# Nanobody mutations against the maturation factor HypA

The target is hydrogenase maturation factor HypA from Lolliginicoccus, and the binder is a nanobody. Residues are numbered sequentially along each chain.

Target sequence: MHELAITESIVDAVCEHAAGRRVRSVQVEIGALCAVVPDAMHFCFDLATAGTIADGAALDLDIITARARCKACDREFVLVDMILLCDCGSADVDVITGREMCIKSMKVG

Starting nanobody, the first baseline: QVQLVESGGGSVQAGGSLRLSCAASGKTSSIGAMGWFRQAPGKEREGVAALILLDGATYYADSVKGRFTVSLDNAKNTVYLQMNSLKPEDTALYYCAAYRRPPENYRYSGDDRYWGQGTQVTVSA

Predicted structure:
Amino acid sequence: MHELAITESIVDAVCEHAAGRRVRSVQVEIGALCAVVPDAMHFCFDLATAGTIADGAALDLDIITARARCKACDREFVLVDMILLCDCGSADVDVITGREMCIKSMKVG
Amino acid sequence: QVQLVESGGGSVQAGGSLRLSCAASGKTSSIGAMGWFRQAPGKEREGVAALILLDGATYYADSVKGRFTVSLDNAKNTVYLQMNSLKPEDTALYYCAAYRRPPENYRYSGDDRYWGQGTQVTVSA
Repeated sequence: MHELAITESIVDAVCEHAAGRRVRSVQVEIGALCAVVPDAMHFCFDLATAGTIADGAALDLDIITARARCKACDREFVLVDMILLCDCGSADVDVITGREMCIKSMKVG
Repeated sequence: QVQLVESGGGSVQAGGSLRLSCAASGKTSSIGAMGWFRQAPGKEREGVAALILLDGATYYADSVKGRFTVSLDNAKNTVYLQMNSLKPEDTALYYCAAYRRPPENYRYSGDDRYWGQGTQVTVSA
């Protein structure tokens, strides 16, 4: 499961950063282009945290809107799907946001 | 609030079968995923199986693949765990969990997990 691999990586980083302290919550940014089903993330997080110092921690998800810039017409636009195509017809685009996969914050204690 | 009631636990000989049920009530329209965890005495809690309500995707722990099947009766808001070819190492307290669906186009914050009381499964050699 794609979401499980992502959450396992996140939990490994969380536990390393916690340095032995109990983790109460984690805020995660996930880009819309990561093709993550949000409904699966909370289950996968509980699965990945079981038996760790993050067991029972709350997961807060921020889904980051995908944005791109067209190199042909220099427009910035929102990607509402996985298709990297400008309204001008060019596929020569730079992705600005939407590929994030990072821990924004965590609460310990 | 969502309430979860498990049933179907019991004692069975190795090689036998049991079917667990988890009935959800309350504000069930907000549930996005349901699943099963188990915990044996002296061991860590582990995930067993789950179902994502939106697309019907399933997860199974490696130790139960091919033996356990999770399914949903959407009309009854009930998730089932069919457990076949049971082994003594499947002996545990089995918990149902439900997870609230994140709002679309919205930053999801908070922890909306719901747990059942657990139902005991005992498998004799």

The structures here are computed, and so is each mutation's effect, which is inferred from how favorable a prediction model finds the interface; nothing was measured, and whether any design really binds is unknown.

## Gly32→Gln, Tyr108→His and Asp111→Phe

For binding to HypA, is the candidate combining Gly32→Gln, Tyr108→His and Asp111→Phe an upgrade or a downgrade?

A downgrade, and a large one by prediction; the baseline stays as it was. In the baseline, Tyr108 in CDR3 packs on the target's His42 and pairs backbone to backbone with its Leu61. Gly32 in CDR1 only just reaches the target's Asp39, and Asp111 in CDR3 has no lasting contact. With all three changed, the model no longer settles on a reliable placement. Losing Tyr108's large aromatic side chain may contribute, but the three effects can't be separated.

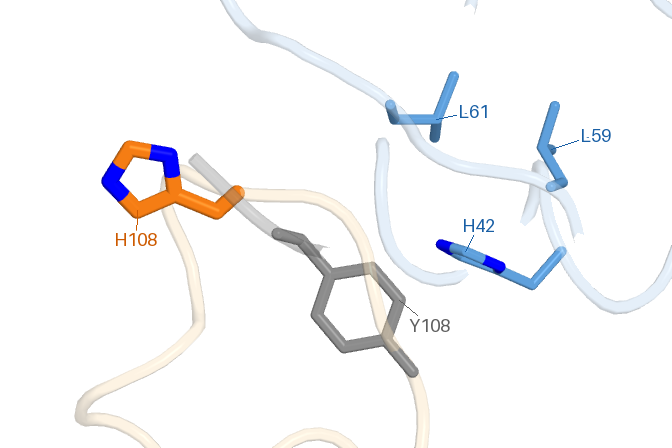
Close-up of Tyr108→His, with the old side chain gray, the new one orange and the target's His42, Leu59 and Leu61 blue. These views use one predicted model apiece and draw its polar contacts as dashes; a bond that most other predictions lack is treated as absent in the text.

## Tyr108→Arg

If Tyr108→Arg were made alone, would you call the result a stronger or weaker binder?

Weaker, by a wide predicted margin, so the baseline keeps its tyrosine. This is the same CDR3 residue that packs on the target's His42 and pairs with Leu61, now tested by itself. Once again the model cannot place the binder with confidence. Arginine is charged and has no aromatic ring, so it is probably a poor replacement for tyrosine against His42.

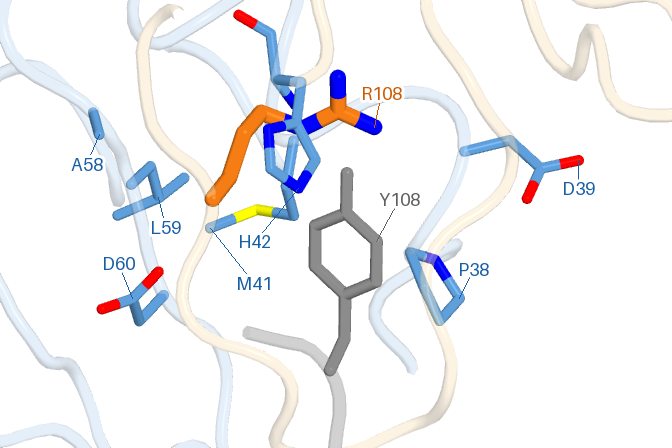
Close-up of Tyr108→Arg laid onto the earlier design's pose, with the target's Pro38, Asp39, Met41, His42, Ala58, Leu59 and Asp60 drawn.

## Tyr99→Phe, Arg107→Val and Ser109→Asn

With respect to HypA, does the candidate with Tyr99→Phe, Arg107→Val and Ser109→Asn bind more tightly than the baseline?

No; binding is predicted to be far weaker, and none of the three is kept. All sit in CDR3. Tyr99 packs on the target's His42, Phe43 and Asp46 and hydrogen-bonds to Asp46, Arg107 forms a salt bridge with Asp62, and Ser109 makes only slight contact with Asp60. The variant has no dependable modelled interface. Phenylalanine lacks tyrosine's hydroxyl and valine lacks arginine's charge, so lost polar contacts are a likely cause, though the share of each mutation is unknown.

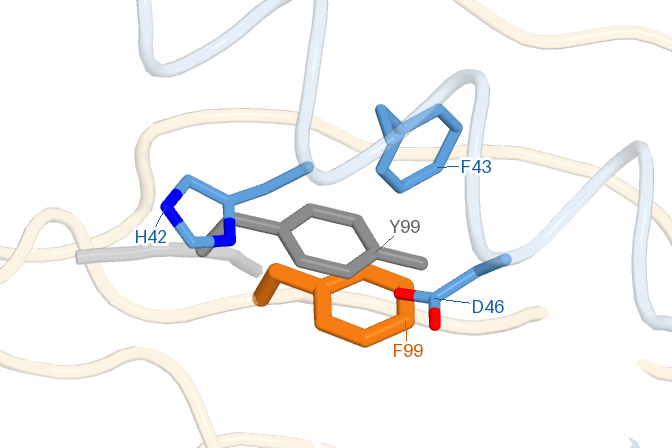
Close-up of Tyr99→Phe, with the target's His42, Phe43 and Asp46 drawn.

## Asp55→Asn

Is binding to HypA preserved in the Asp55→Asn variant?

Preserved and improved, according to the prediction, by a clear step; Asn55 joins the baseline. The binder's residue 55, in CDR2, lies at the edge of the interface, grazing the target's Val37 both before and after. The changes appear elsewhere: the binder's Arg101 gains a salt bridge with the target's Asp39, while Tyr59 stops packing on Met1 and Arg107 on Asp62. Removing a negative charge may suit a target surface rich in acidic residues, but the contacts at position 55 don't explain the gain.

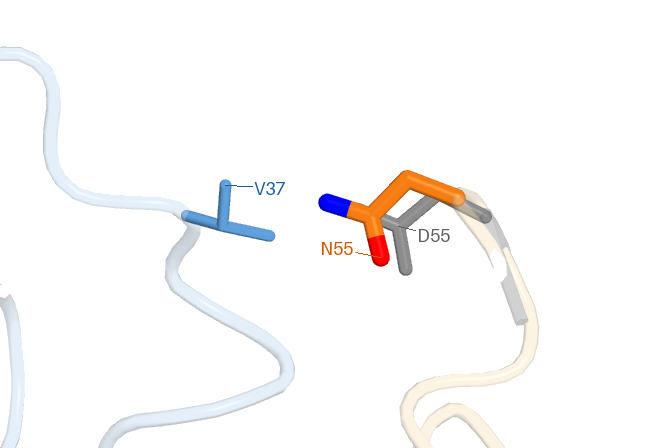
Close-up of Asp55→Asn, with the target's Val37 drawn.

## Arg113→Leu

Does the Arg113→Leu variant outperform the baseline at binding?

No, it is predicted to underperform badly, and Arg113 stays. This CDR3 arginine packs on the target's Asp46 and forms a salt bridge with it, while its side chain also hydrogen-bonds to the backbone of Gly56 and Ala57. With leucine, the model loses its confident placement. Leucine is uncharged and nonpolar, so it can make neither the salt bridge nor those hydrogen bonds, which probably accounts for much of the loss.

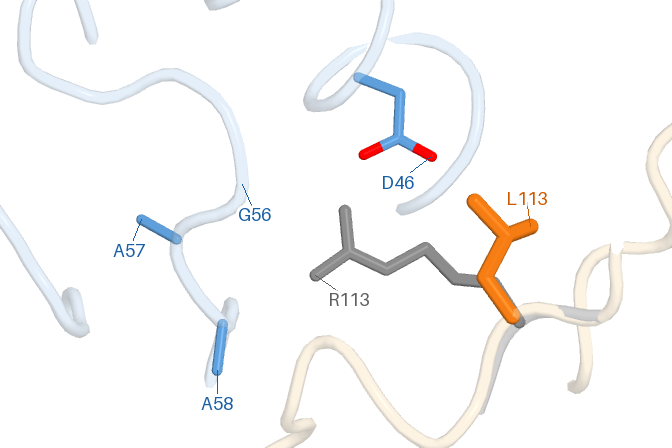
Close-up of Arg113→Leu laid onto the earlier design's pose, with the target's Asp46, Gly56, Ala57 and Ala58 drawn.

## Tyr99→Arg, Pro103→Thr and Tyr106→Ser

What happens to binding if we go with Tyr99→Arg, Pro103→Thr and Tyr106→Ser together?

It improves, the model predicts, by a clear step, and all three CDR3 mutations are carried forward. Arg99 still packs on the target's His42 and Phe43, and it replaces tyrosine's hydrogen bond to Asp46 with a salt bridge. Residue 103 has no firm contact either way. Tyr106 had packed on Ile63 and paired with its backbone; Ser106 does neither. The binder also shifts: Ala33 now packs on Phe43, and Phe37 reaches Leu47 and Ala50, while Tyr59 leaves Phe43 and Leu47 and Arg101 no longer packs on Asp39. Opposite charges at Arg99 and Asp46 plausibly help, but no single mutation can be credited.

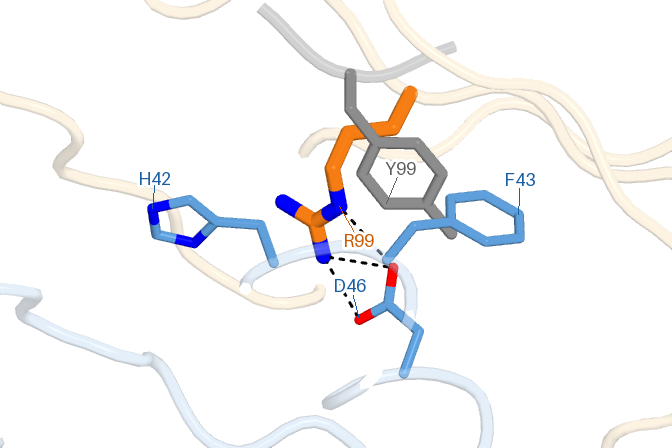
Close-up of Tyr99→Arg, with the target's His42, Phe43 and Asp46 drawn.

## Tyr59→Arg

For binding to HypA, is the Tyr59→Arg variant an upgrade or a downgrade?

A steep downgrade, as predicted, so Tyr59 remains in the baseline. This CDR2 tyrosine hydrogen-bonds to the target's Glu3 and packs on Glu3, Leu4, Ala40 and Cys44. The arginine variant gets no trustworthy placement. Arginine's charge might seem suited to Glu3, but the surroundings are largely nonpolar, and the loss of the aromatic ring there probably costs more.

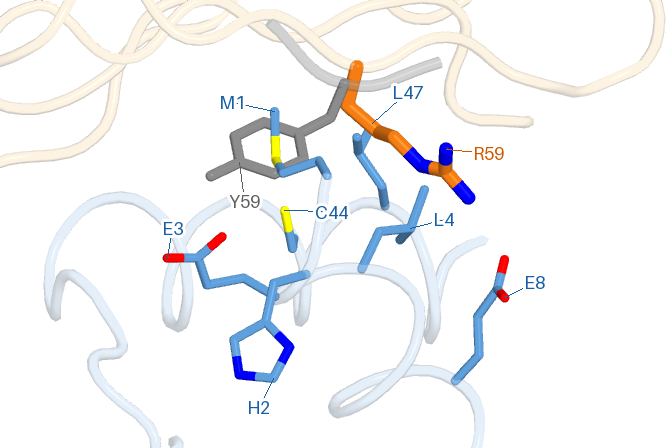
Close-up of Tyr59→Arg, with the target's Met1, His2, Glu3, Leu4, Glu8, Cys44 and Leu47 drawn.

## Gly35→Gln

If Gly35→Gln were made, would you call the result a stronger or weaker binder?

Much weaker, on the model's reckoning, and the glycine is retained. Gly35 belongs to CDR1 and lies just within reach of the target's Phe43. With glutamine there, the predicted interface is no longer reliable. Glycine has no side chain beyond a hydrogen, so the likeliest problem is added bulk close to Phe43.

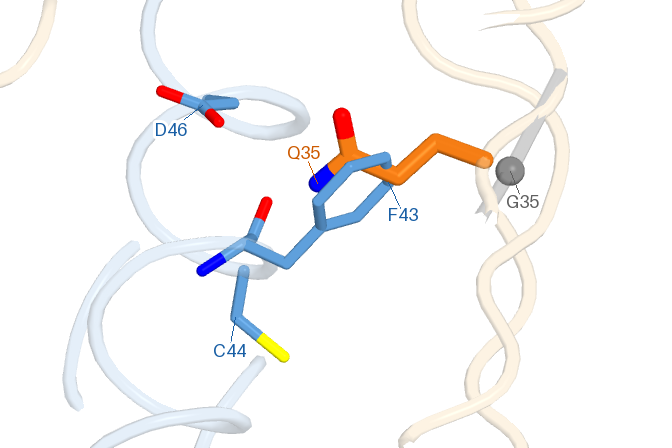
Close-up of Gly35→Gln laid onto the earlier design's pose, with the target's Phe43, Cys44 and Asp46 drawn.

## Arg101→Tyr

With respect to HypA, does the Arg101→Tyr variant bind more tightly than the baseline?

No; binding is predicted to be much weaker, and Arg101 is kept. In the current baseline this CDR3 arginine has only a light contact with the target's Asp39. Tyrosine actually packs on Asp39, so the listed contacts don't explain the drop. Losing a positive charge beside an acidic residue may be part of it.

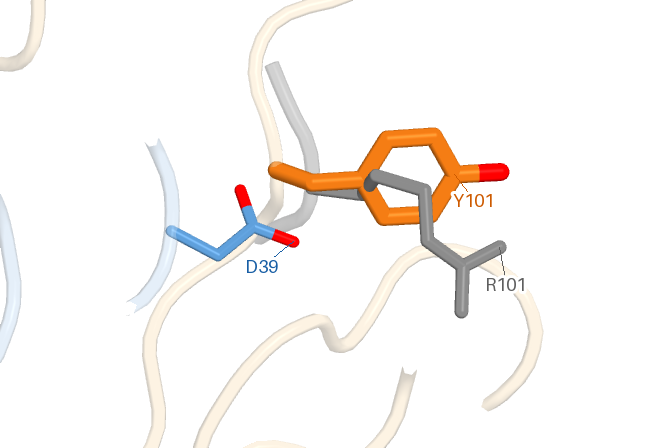
Close-up of Arg101→Tyr, with the target's Asp39 drawn.

## Ala50→Leu

Is binding to HypA preserved in the Ala50→Leu variant?

No, it's sharply reduced in the prediction, and the baseline doesn't change. The binder's Ala50, in CDR2, packs on the target's Phe43 and Leu47. Leucine leaves the model without a firm placement. Since leucine is as nonpolar as this patch, its extra size is the more likely fault.

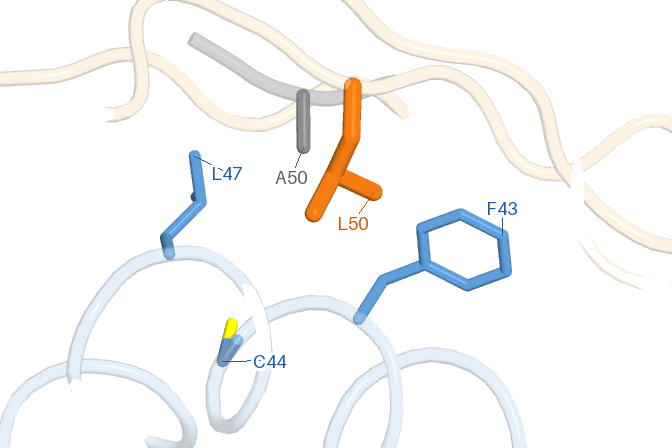
Close-up of Ala50→Leu, with the target's Phe43, Cys44 and Leu47 drawn.

## Pro102→Ala

Does the Pro102→Ala variant outperform the baseline at binding?

Yes, it is predicted to outperform by a large margin, and Ala102 enters the baseline. Pro102, in CDR3, had made only passing contact with the target's Asp39. Ala102 packs on Pro38, and its backbone hydrogen-bonds to Asp39. Nearby, Glu104 now packs on Ile63 and pairs with its backbone, and Ser106 hydrogen-bonds to His42. Alanine lacks proline's rigid ring, which may let this stretch of the loop settle against the target.

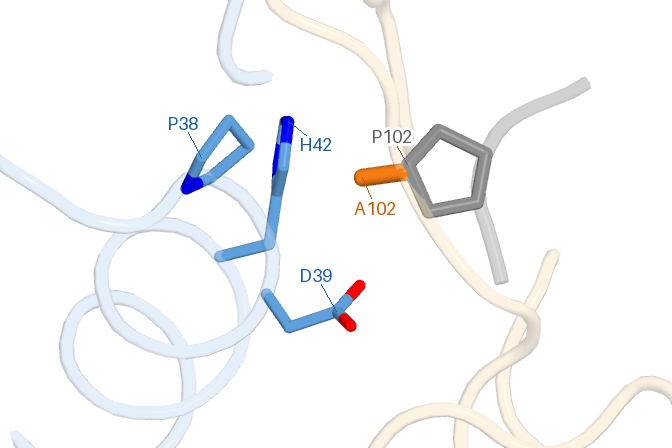
Close-up of Pro102→Ala, with the target's Pro38, Asp39 and His42 drawn.

## Gly35→Trp, Asn105→Phe and Tyr108→Met

What happens to binding if we go with Gly35→Trp, Asn105→Phe and Tyr108→Met?

Binding gets far weaker in the prediction, and all three are dropped. Trp35 packs on the target's Phe43, Phe105 packs on Asp62, and Met108 keeps both the packing on His42 and the backbone pairing with Leu59. Tyr59 also gains Phe43. Against that, Ala33 loses Phe43, and Phe37 loses Phe43 and Asp46. Bulky Trp35 may be crowding its neighbors away from Phe43, though the trial can't isolate it.

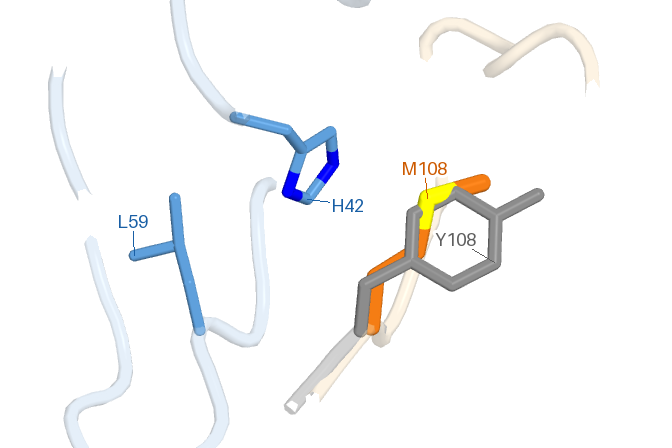
Close-up of Tyr108→Met, with the target's His42 and Leu59 drawn.

## Glu104→Trp

For binding to HypA, is the Glu104→Trp variant an upgrade or a downgrade?

A downgrade, with a large predicted loss; Glu104 stays. In the baseline this CDR3 residue packs on the target's Ile63 and pairs with its backbone. Trp104 has no stable contact, and the binder moves. Tyr59 gives up Met1, and Ser106 loses both its hydrogen bond to His42 and its backbone pairing with Leu61. Tryptophan's much larger side chain may be what the loop cannot accommodate here.

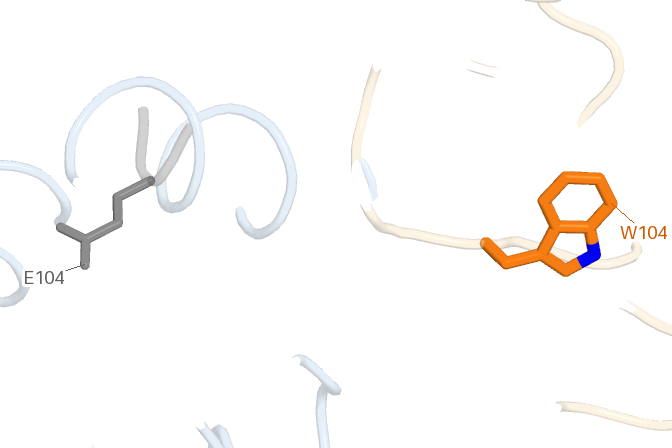
Close-up of Glu104→Trp, with the old binder laid onto the new pose and no target residue close enough to be drawn.

## Thr103→Met

If Thr103→Met were made, would you call the result a stronger or weaker binder?

Neither; its predicted binding is comparable to before, and the baseline keeps threonine. Thr103, in CDR3, comes only marginally close to the target's Pro38 and Leu61, and Met103 touches Pro38 just as lightly. A side chain with so little contact probably has little influence on binding.

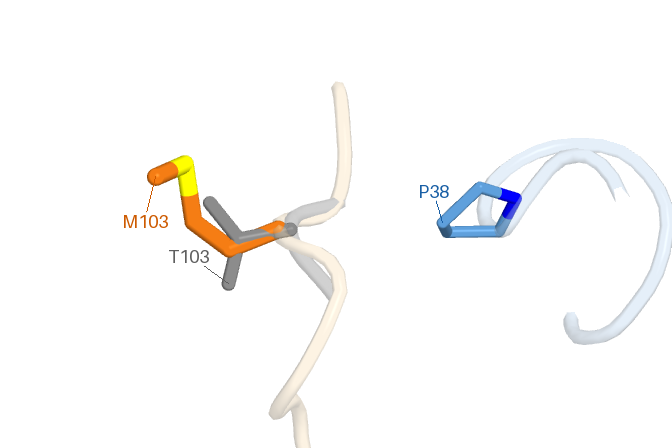
Close-up of Thr103→Met, with the target's Pro38 drawn.

## Ala97→Tyr

With respect to HypA, does the Ala97→Tyr variant bind more tightly than the baseline?

No; binding is predicted to be weaker, by a plain margin, and Ala97 stays. The small CDR3 alanine hardly meets the target's Phe43. Tyr97 packs on Phe43 and Asp46 and hydrogen-bonds to Asp46, while Ile52 gains Phe43 and Tyr59 gains Phe43 and Leu47. In exchange, Ala33 loses Phe43, and Phe37 loses Asp46 and Ala50. The added bulk may disturb an arrangement that already worked, despite the new contacts.

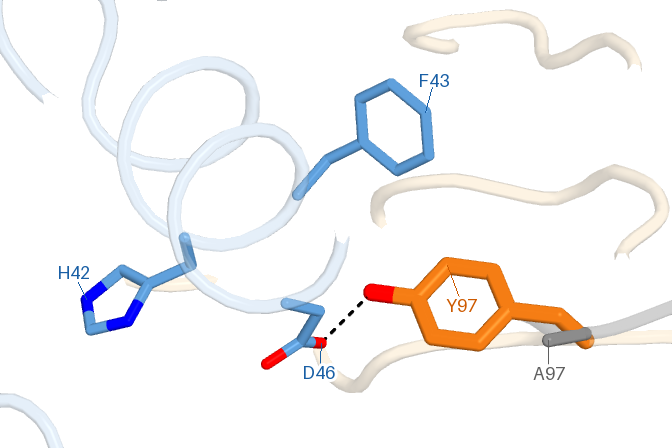
Close-up of Ala97→Tyr, with the target's His42, Phe43 and Asp46 drawn.

## Ile52→Tyr

Is binding to HypA preserved in the Ile52→Tyr variant?

No, it's greatly reduced, the model predicts, and Ile52 is retained. This CDR2 isoleucine packs on the target's Asp39 and Ala40. Tyrosine there leaves no convincing placement. It is larger and more polar than isoleucine, and either difference could be to blame.

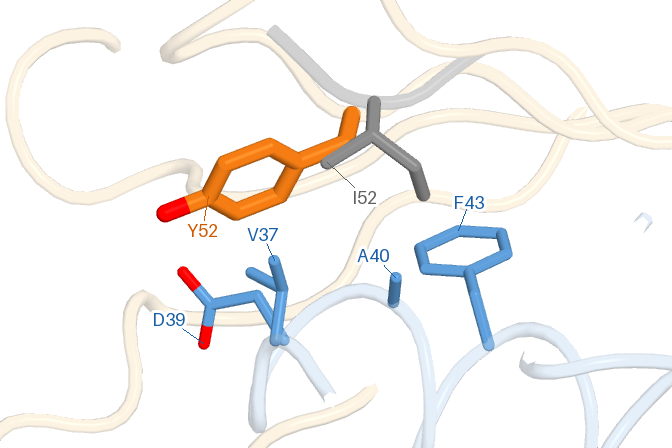
Close-up of Ile52→Tyr, with the target's Val37, Asp39, Ala40 and Phe43 drawn.

## The best design

The best design carries Asp55→Asn, Tyr99→Arg, Pro102→Ala, Pro103→Thr and Tyr106→Ser, and is predicted to bind far more strongly than the start.

Best nanobody: QVQLVESGGGSVQAGGSLRLSCAASGKTSSIGAMGWFRQAPGKEREGVAALILLNGATYYADSVKGRFTVSLDNAKNTVYLQMNSLKPEDTALYYCAARRRATENSRYSGDDRYWGQGTQVTVSA

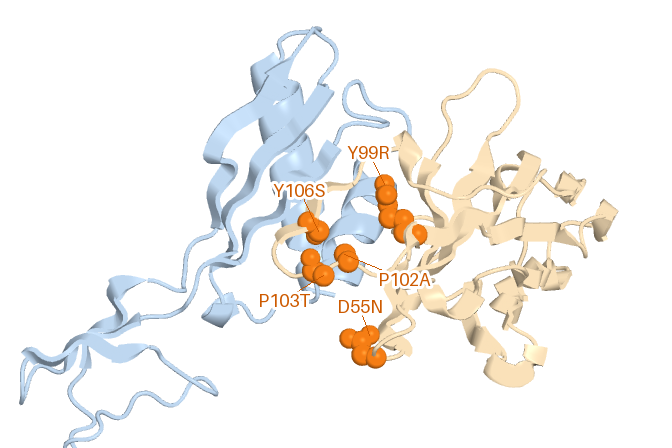
The whole final complex, with the target pale blue, the binder pale orange and the side chains that differ from the start shown as orange spheres.

## What HypA wants from a binder

The predictions favor small or compact side chains around the target's Phe43. Ala33, Ala50 and Phe37 pack there, with Gly35 and Ala97 close by. Larger residues at 35, 50 and 97 all came with predicted losses, although Gly35→Trp was tested only in company. Ile52, beside Asp39 and Ala40, is also best left alone.

They favor positive charge where it meets the target's acids: Arg113 at Asp46 and Asp55, Arg99 at Asp46, Arg107 at Asp60 and Arg45 at Asp55. The case is clearest for Arg113, since Arg99 arrived with other mutations and Arg107 was lost alongside others. Arg101 also looks worth keeping, for less obvious reasons. Arginine is no universal remedy, however: it fails in the model at both 59 and 108, where tyrosine is preferred.

Along the target's strand from Ala58 to Ile63, backbone pairing by Glu104, Ser106 and Tyr108 matters. Avoid tryptophan at 104, and favor alanine over proline at 102. Pairing isn't sufficient, since Met108 kept it in a failed combination. Position 103 looks tolerant, and asparagine is preferred over aspartate at 55.

Finally, added contacts don't guarantee a better prediction: Tyr97 and Tyr101 both gained packing and still fell behind.